Scientist: How does a nanobody grip a surface where greasy side chains lie among acidic ones and backbone groups that need hydrogen-bond partners? The target is a PID domain-containing protein from Neoheterodontei.

Its sequence is: MAMFPRKKSSKLSHSESLSSKDEKLKNVTEVHFMGILPDIKLTGSATRDREAQLVDRIEEAQIEGRLPMSAQEESRVKLNVSLHGIQVLDLKGQEVLQRHPLHTIAQVVHYSDGGSINNIAFKIGLVDKHTYSAYVFQCVSEEHAVLICQQVKSMFDKVTEKGR

The starting nanobody is: EVQLVESGGRLVRTGGSLRLSCAASGRTDLIFRVGWFRQAPGKEREVVAAISWFNGVTWHADFVKGRFTISRDNAKNTVYLQMNSLKPEDTAVYYCAASLSGGSLNNYDYWGQGTQVTVSS

This is the structural model for those sequences.
């Protein structure tokens, strides 16, 4: 029962402008999927400490060869960011390869080495299970990684405003 | 968690053919790559072939080039190793393994229990 509806447009809003709602497809961007680092356990209450630990774990995995340092052609995917979370799609944008609802995304970080390595990672899991994995992607530039992070954080902000 | 179950290993004669299967279950959405490995008695385990889970790009070791072919059936969450022109030196336990990343072809996170292939003279 792994049915993934491949809808690129959302439901109608209270406004009659379907075009503005369907523009969520314009948040689709190309990244390279580098892999998943399982069993993430981060400590400390400060967000900055947890972000540094996550980056350290990713860098360690790359040094040890459990994650690649550089993107390869076969890892190209499209990433869609929306109020429903993130979707990873094939290059044609037709098949959903991964779905990560917003409530499962506990953290987003980016890391750049000042050169060709511009990583973004999502810590994904459920709080009540204390089981998280890092989904790691590589971007063409630091600006691209920052933009994706801002888009994800904006979605969290919108959900928080609605819960008021 | 990913579970992997191999099947299809048996005794075959030199020059024969055999197809191994690796059925994946559980969190198959986590898989980046599946590889086939083999280990003969007294030898190091070695990668035979690998296939990217989501786009089907393949790699084959030089010692099996032209004889072995890795493939997948996404509908069945199954990876195959078609082995042709078998030689006695292909005798080994064959393992499938799944990696969560695009890293080294020798680093895998989940392993099957193996299936014995024996090629008689």
């Amino acid at each position: 029962m792994a049915m993934f509806p491949r809808k690129k447009s959302s439901k109608l809003s209270h406004s009659e402008s379907l075009s503005s709602k369907d523009e969520k497809l314009k948040n689709v961007t190309e990244v390279h999927f580098m892999g998943i680092l399982p069993d993430i356990k981060l400590t400390g209450s400060a967000t900055r400490d947890r972000e540094a630990q996550l980056v350290d774990r990713i860098e360690e995995a790359q040094i040890e060869g459990r994650l690649p340092m550089s993107a390869q052609e076969e890892s190209r995917v499209k990433l869609n960011v929306s109020l429903h979370g993130i979707q990873v799609l094939d290059l044609k944008g037709q098949e959903v390869l991964q779905r990560h609802p917003l409530h499962t995304i506990a953290q987003v970080v980016h890391y750049s080495d000042g050169g060709s390595i511009n990583n973004i990672a999502f810590k994904i899991g459920l709080v009540d299970k204390h089981t998280y994995s890092a989904y790691v992607f590589q971007c063409v530039s630091e600006e691209h990684a920052v933009l994706i992070c801002q888009q994800v954080k904006s979605m969290f902000d919108k959900v928080t405003e609605k819960g008021r | 968690e990913v579970q992997l179950v191999e099947s299809g290993g048996r005794l075959v004669r030199t020059g024969g053919s055999l197809r191994l299967s690796c059925a994946a279950s559980g969190r198959t959405d986590l898989i980046f790559r599946v590889g086939w490995f083999r280990q003969a008695p007294g030898k190091e385990r070695e990668v035979v072939a690998a296939i990217s889970w989501f786009n089907g790009v393949t790699w084959h070791a030089d010692f099996v080039k032209g004889r072995f072919t890795i493939s997948r059936d996404n509908a069945k969450n199954t990876v195959y190793l078609q082995m042709n022109s078998l030689k006695p030196e292909d005798t080994a336990v064959y393992y499938c393994a799944a990696s969560l990343s695009g890293g080294s072809l020798n680093n895998y996170d989940y392993w099957g229990q193996g299936t014995q292939v024996t090629v008689s003279s």

Colleague: It has to make up for the water it displaces. The structures and binding effects here, however plausible, are computed rather than measured. Numbering runs sequentially along each chain, not by an antibody scheme.

Scientist: The first trial is G102P, in CDR3, where the binder's Gly102 makes a backbone-to-backbone hydrogen bond with target Met34. Good idea or bad idea for binding?

Colleague: Bad idea; predicted binding drops. The variant has no reliable pose, but proline lacks an amide hydrogen and restricts the backbone, either of which could spoil that pairing.

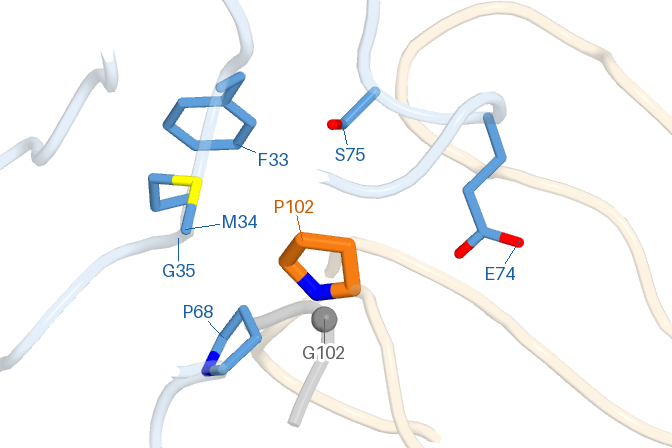
G102P near target Phe33, Met34 and Gly35, with the old side chain gray, the new one orange and target residues blue. These views use one predicted model apiece and draw its polar contacts as dashes; a bond that most other predictions lack is treated as absent in the text.

Scientist: In CDR2, Val57 rests against target Glu74. Would you expect V57R to loosen the binder's hold?

Colleague: Yes, the modelled hold loosens. Arginine beside glutamate sounds attractive, but its placement is uncertain. An exposed charge pair may not repay the cost of ordering a long side chain.

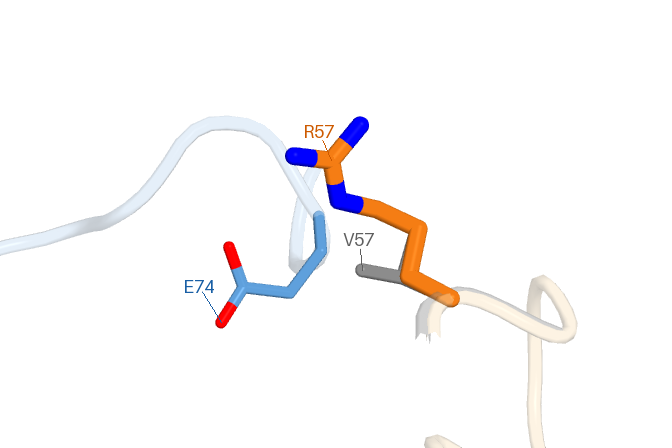
V57R laid onto the earlier design's pose, beside target Glu74.

Scientist: The binder's Phe32, in CDR1, contacts target Phe33, Met34 and Ser75, while Asn107, in CDR3, hydrogen-bonds to the backbone of target Gly65. Does F32L+N107Y impair binding?

Colleague: Yes, predicted binding is severely impaired. Losing the aromatic face, the polar bond or both could be responsible; this trial cannot separate them.

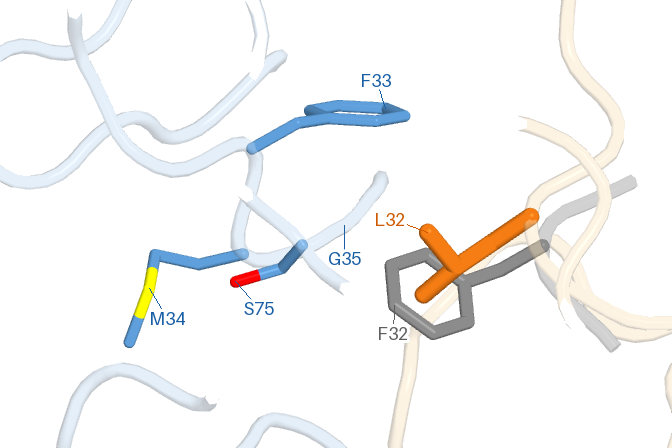
F32L among target Phe33, Met34, Gly35 and Ser75.

Scientist: Beside the binder's Gly102, bonded to target Met34, Gly103 grazes target Pro68. Is binding lower or higher after G102E+G103E?

Colleague: Much lower, by prediction. Glutamates probably crowd this close approach and bring charge against a nonpolar patch, though neither is tested alone.

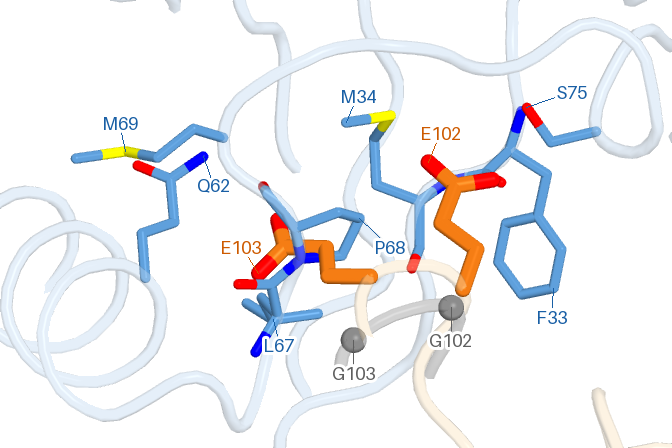
G102E+G103E overlaid on the earlier pose, near target Met34, Leu67 and Pro68.

Scientist: Leu30, in CDR1, touches target Ile36. Ser101, in CDR3, hydrogen-bonds to the target's Arg66 backbone and lies against its Leu67. Would swapping the working design for L30I+S101D improve our hit?

Colleague: No, a large predicted setback. I suspect the aspartate, since it cannot donate a hydrogen bond as serine's hydroxyl does, but this pair alone cannot assign blame.

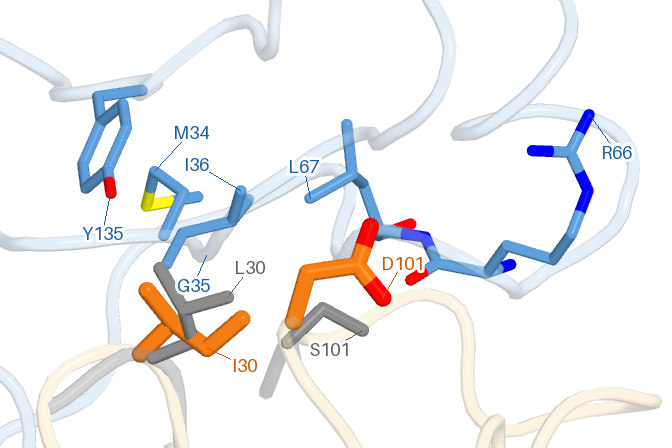
L30I+S101D on the earlier pose, with target Ile36, Arg66 and Leu67.

Scientist: Phe54, in CDR2, nestles among target Phe33, Ser75, Val77 and Leu97. Predict the consequence of F54I for target engagement.

Colleague: Probably weaker engagement. Isoleucine is still hydrophobic, but its smaller, branched shape presumably cannot span the patch as a flat ring does.

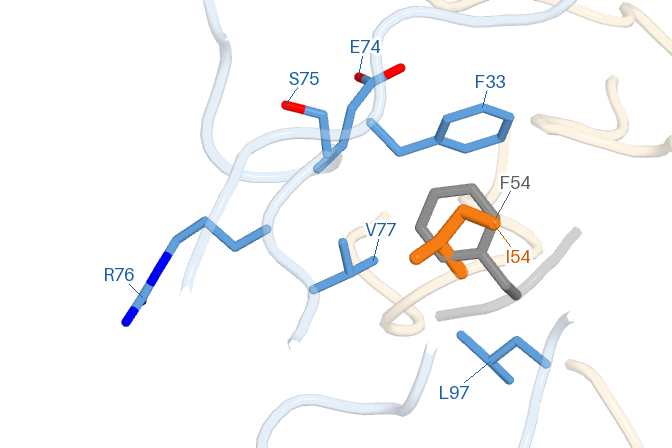
F54I with target Phe33, Ser75, Val77 and Leu97.

Scientist: L30M+G102R changes the binder's contact with target Ile36 and its backbone partner for target Met34. Good idea or bad?

Colleague: Bad; computed binding falls steeply. Methionine's share is unknown, but every variant replacing Gly102 fares worse, suggesting that this position has little room for a side chain.

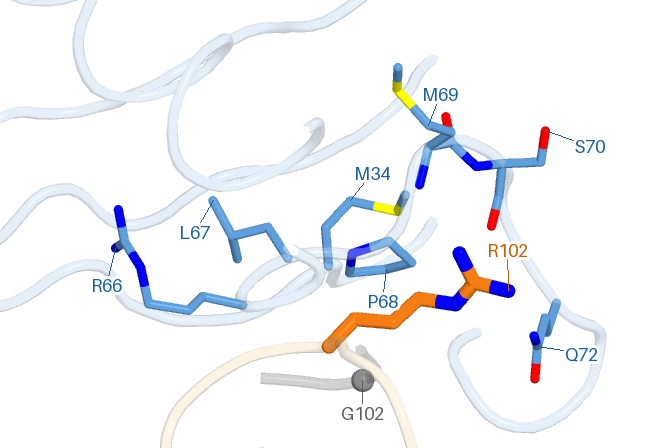
G102R superimposed on the earlier pose, near target Met34, Leu67 and Pro68.

Scientist: Back to the binder's Phe32, against target Phe33, Met34 and Ser75. Would you expect F32Y to loosen the hold?

Colleague: No, it is predicted to tighten it, and F32Y enters the working design. Tyrosine keeps those contacts and adds a hydrogen bond to the backbone of target Phe33. The likely benefit is a polar anchor gained without giving up the ring.

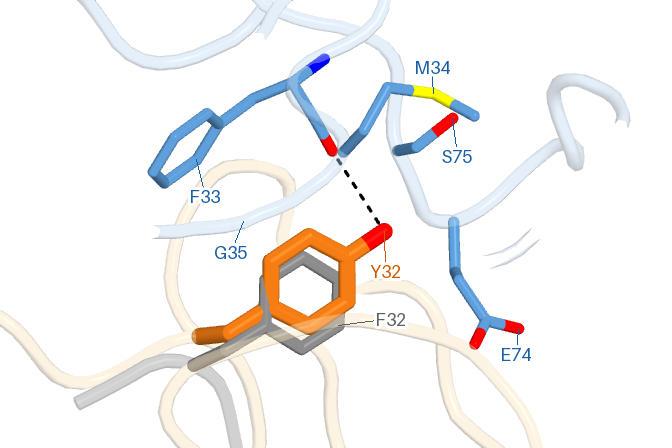
F32Y beside target Phe33, Met34 and Ser75.

Scientist: In CDR2, Ser52 has no consistent target contact, and Asn55 hydrogen-bonds to the backbone of target Glu74. Does S52K+N55I impair binding?

Colleague: Yes, heavily, in the prediction. Isoleucine cannot reproduce asparagine's side-chain bond, and lysine might crowd the loop. Either could account for the loss.

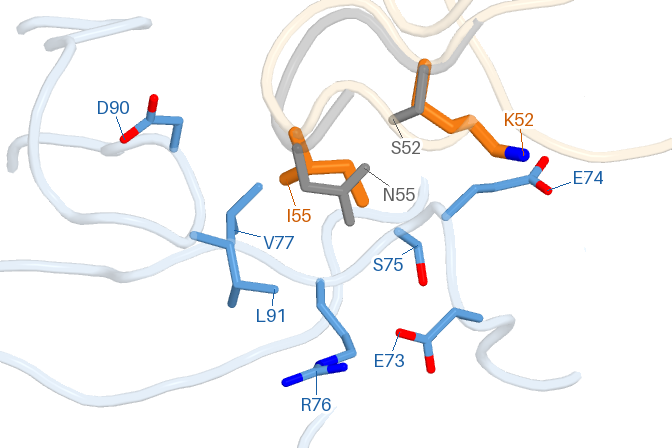
S52K+N55I placed on the earlier pose, near target Glu73, Glu74 and Ser75.

Scientist: The binder's Leu30 now contacts target Ile36 and Tyr135, while its Gly103 only brushes target Gly65 and Pro68. Is binding lower or higher after L30I+G103A?

Colleague: Higher, as modelled, and both substitutions carry forward. Ile30 keeps the Ile36 contact, though not Tyr135, and Ala103 settles against target Leu67 and Pro68. A methyl group plausibly suits that nonpolar patch, but the gain belongs to the pair.

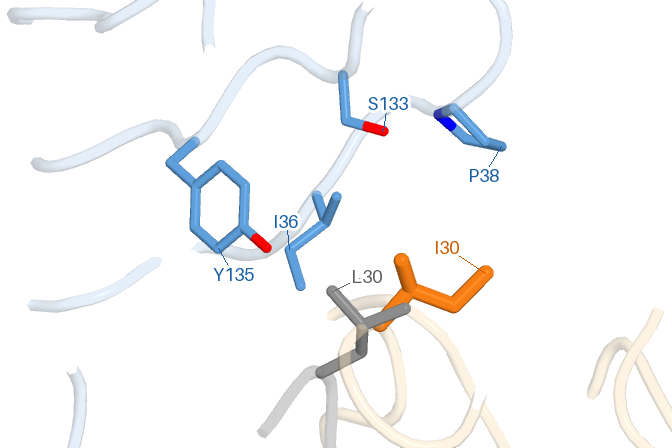
L30I with target Ile36, Pro38 and Tyr135.

Scientist: A103G removes that methyl from against target Leu67 and Pro68. Would this variant improve on the working design?

Colleague: No, it is predicted to be a lateral change, so Ala103 stays. Glycine merely skims Pro68, so alanine's extra packing apparently contributes little by itself.

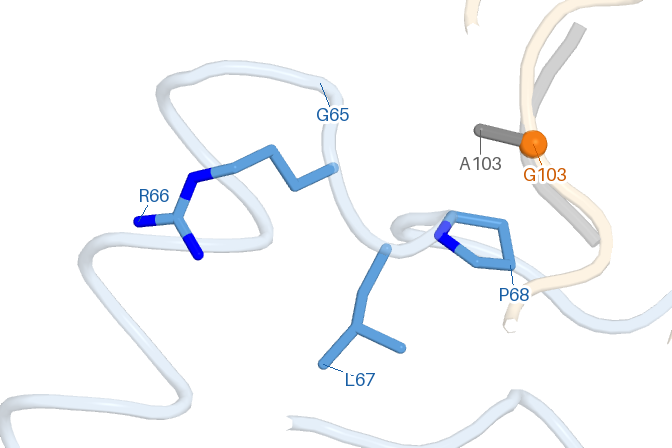
A103G beside target Leu67 and Pro68.

Scientist: The binder's Ser101 still bonds to the target's Arg66 backbone and touches its Leu67. Predict the consequence of S101D alone.

Colleague: Probably far weaker engagement. No dependable pose emerges, but a carboxylate would likely lose serine's bond and be costly to bury beside leucine. This substitution could suffice to explain the L30I+S101D setback.

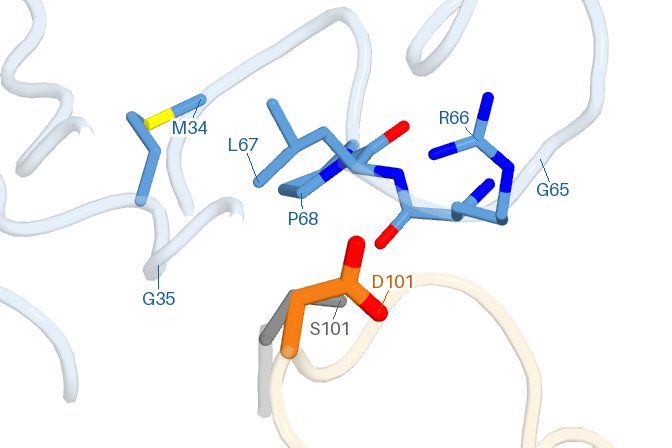
S101D laid onto the earlier pose, near target Arg66 and Leu67.

Scientist: Arg33, in CDR1, makes only glancing contact with target Glu74. Is R33Y a good idea or a bad one?

Colleague: Bad; expected affinity drops sharply. So faint a contact doesn't explain that. Arginine might support the binder's loops or offer a favorable charge near Glu74.

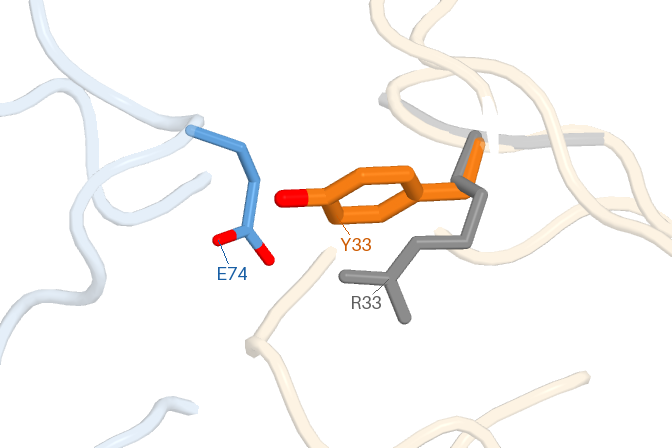
R33Y overlaid on the earlier pose, beside target Glu74.

Scientist: Leu100, in CDR3, pairs backbones with target Ile36 and leans on target Pro38. Would you expect L100H to loosen the hold?

Colleague: No, the predicted hold tightens greatly, and His100 joins the working design. It keeps both contacts, and the new ones appear in CDR1. There Arg27 gains a salt bridge to target Asp39 and a hydrogen bond to target Ser133, while Ile30 reaches target Pro38. Histidine's flat, polar ring may help that loop seat, though its own contacts don't show how.

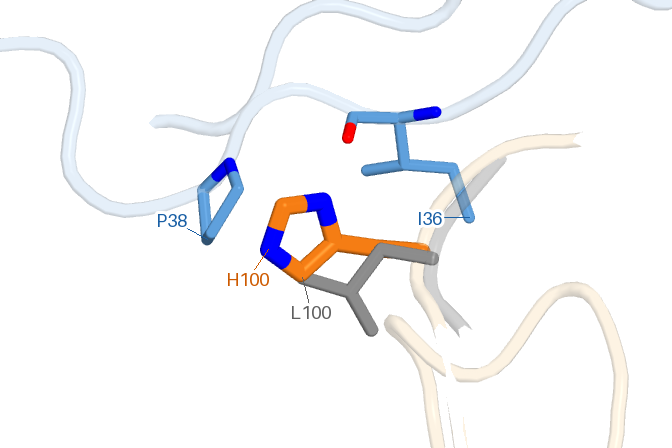
L100H with target Ile36 and Pro38.

Scientist: The binder's Ile30 now lies against target Ile36 and Pro38. Does I30L impair binding?

Colleague: No, predicted binding is essentially intact, and the working design keeps Ile30. Leucine retains Pro38 but leaves Ile36, and the binder's Arg27 loses both its bonds. Those bonds therefore seem dispensable, which cautions against crediting them for the L100H gain.

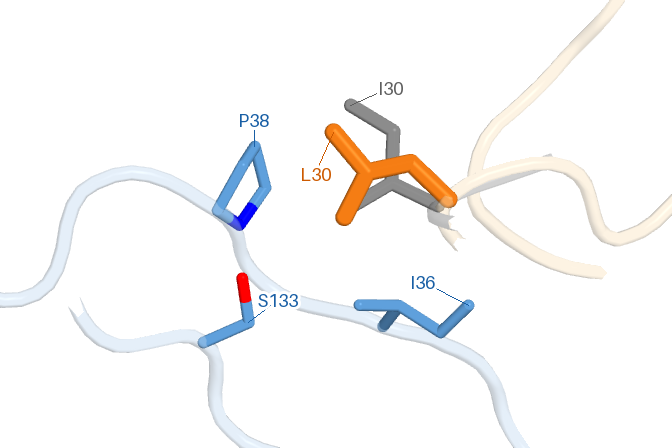
I30L near target Ile36, Pro38 and Ser133.

Scientist: Which design comes out best overall?

Colleague: The one carrying L30I+F32Y+L100H+G103A. It is predicted to bind far better than the start, with a confidently modelled interface.

Its sequence is: EVQLVESGGRLVRTGGSLRLSCAASGRTDIIYRVGWFRQAPGKEREVVAAISWFNGVTWHADFVKGRFTISRDNAKNTVYLQMNSLKPEDTAVYYCAASHSGASLNNYDYWGQGTQVTVSS

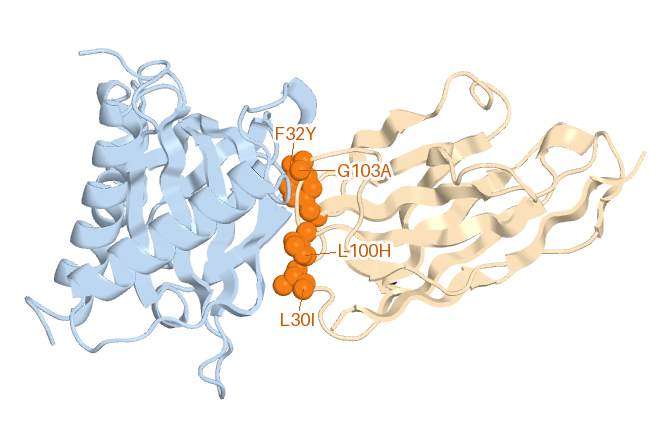
The final complex, with the target pale blue, the binder pale orange and side chains that differ from the start as orange spheres.

Scientist: So what does this target want from a binder?

Colleague: The predictions favor hydrogen bonds to its backbone, surrounded by close packing. Along the target strand from Phe33 to Ile36, the binder's His100 and Gly102 pair backbone to backbone, and Tyr32 supplies both a ring and a hydroxyl. Histidine over leucine at 100 and tyrosine over phenylalanine at 32 are the clearest individual gains.

Around that core, they favor small, neutral Ser101 against the target's Arg66 and Leu67, an aromatic ring at binder position 54, and keeping the binder's Arg33 despite its slight contact. The binder's Asn55 also looks worth keeping, though it is only changed in a pair. Binder position 30 accepts isoleucine or leucine, and 103 alanine or glycine, when changed one at a time. The predictions argue against proline or bulk at 102, acidic side chains from 101 to 103, and assuming that a positive charge will help just because a target glutamate is nearby.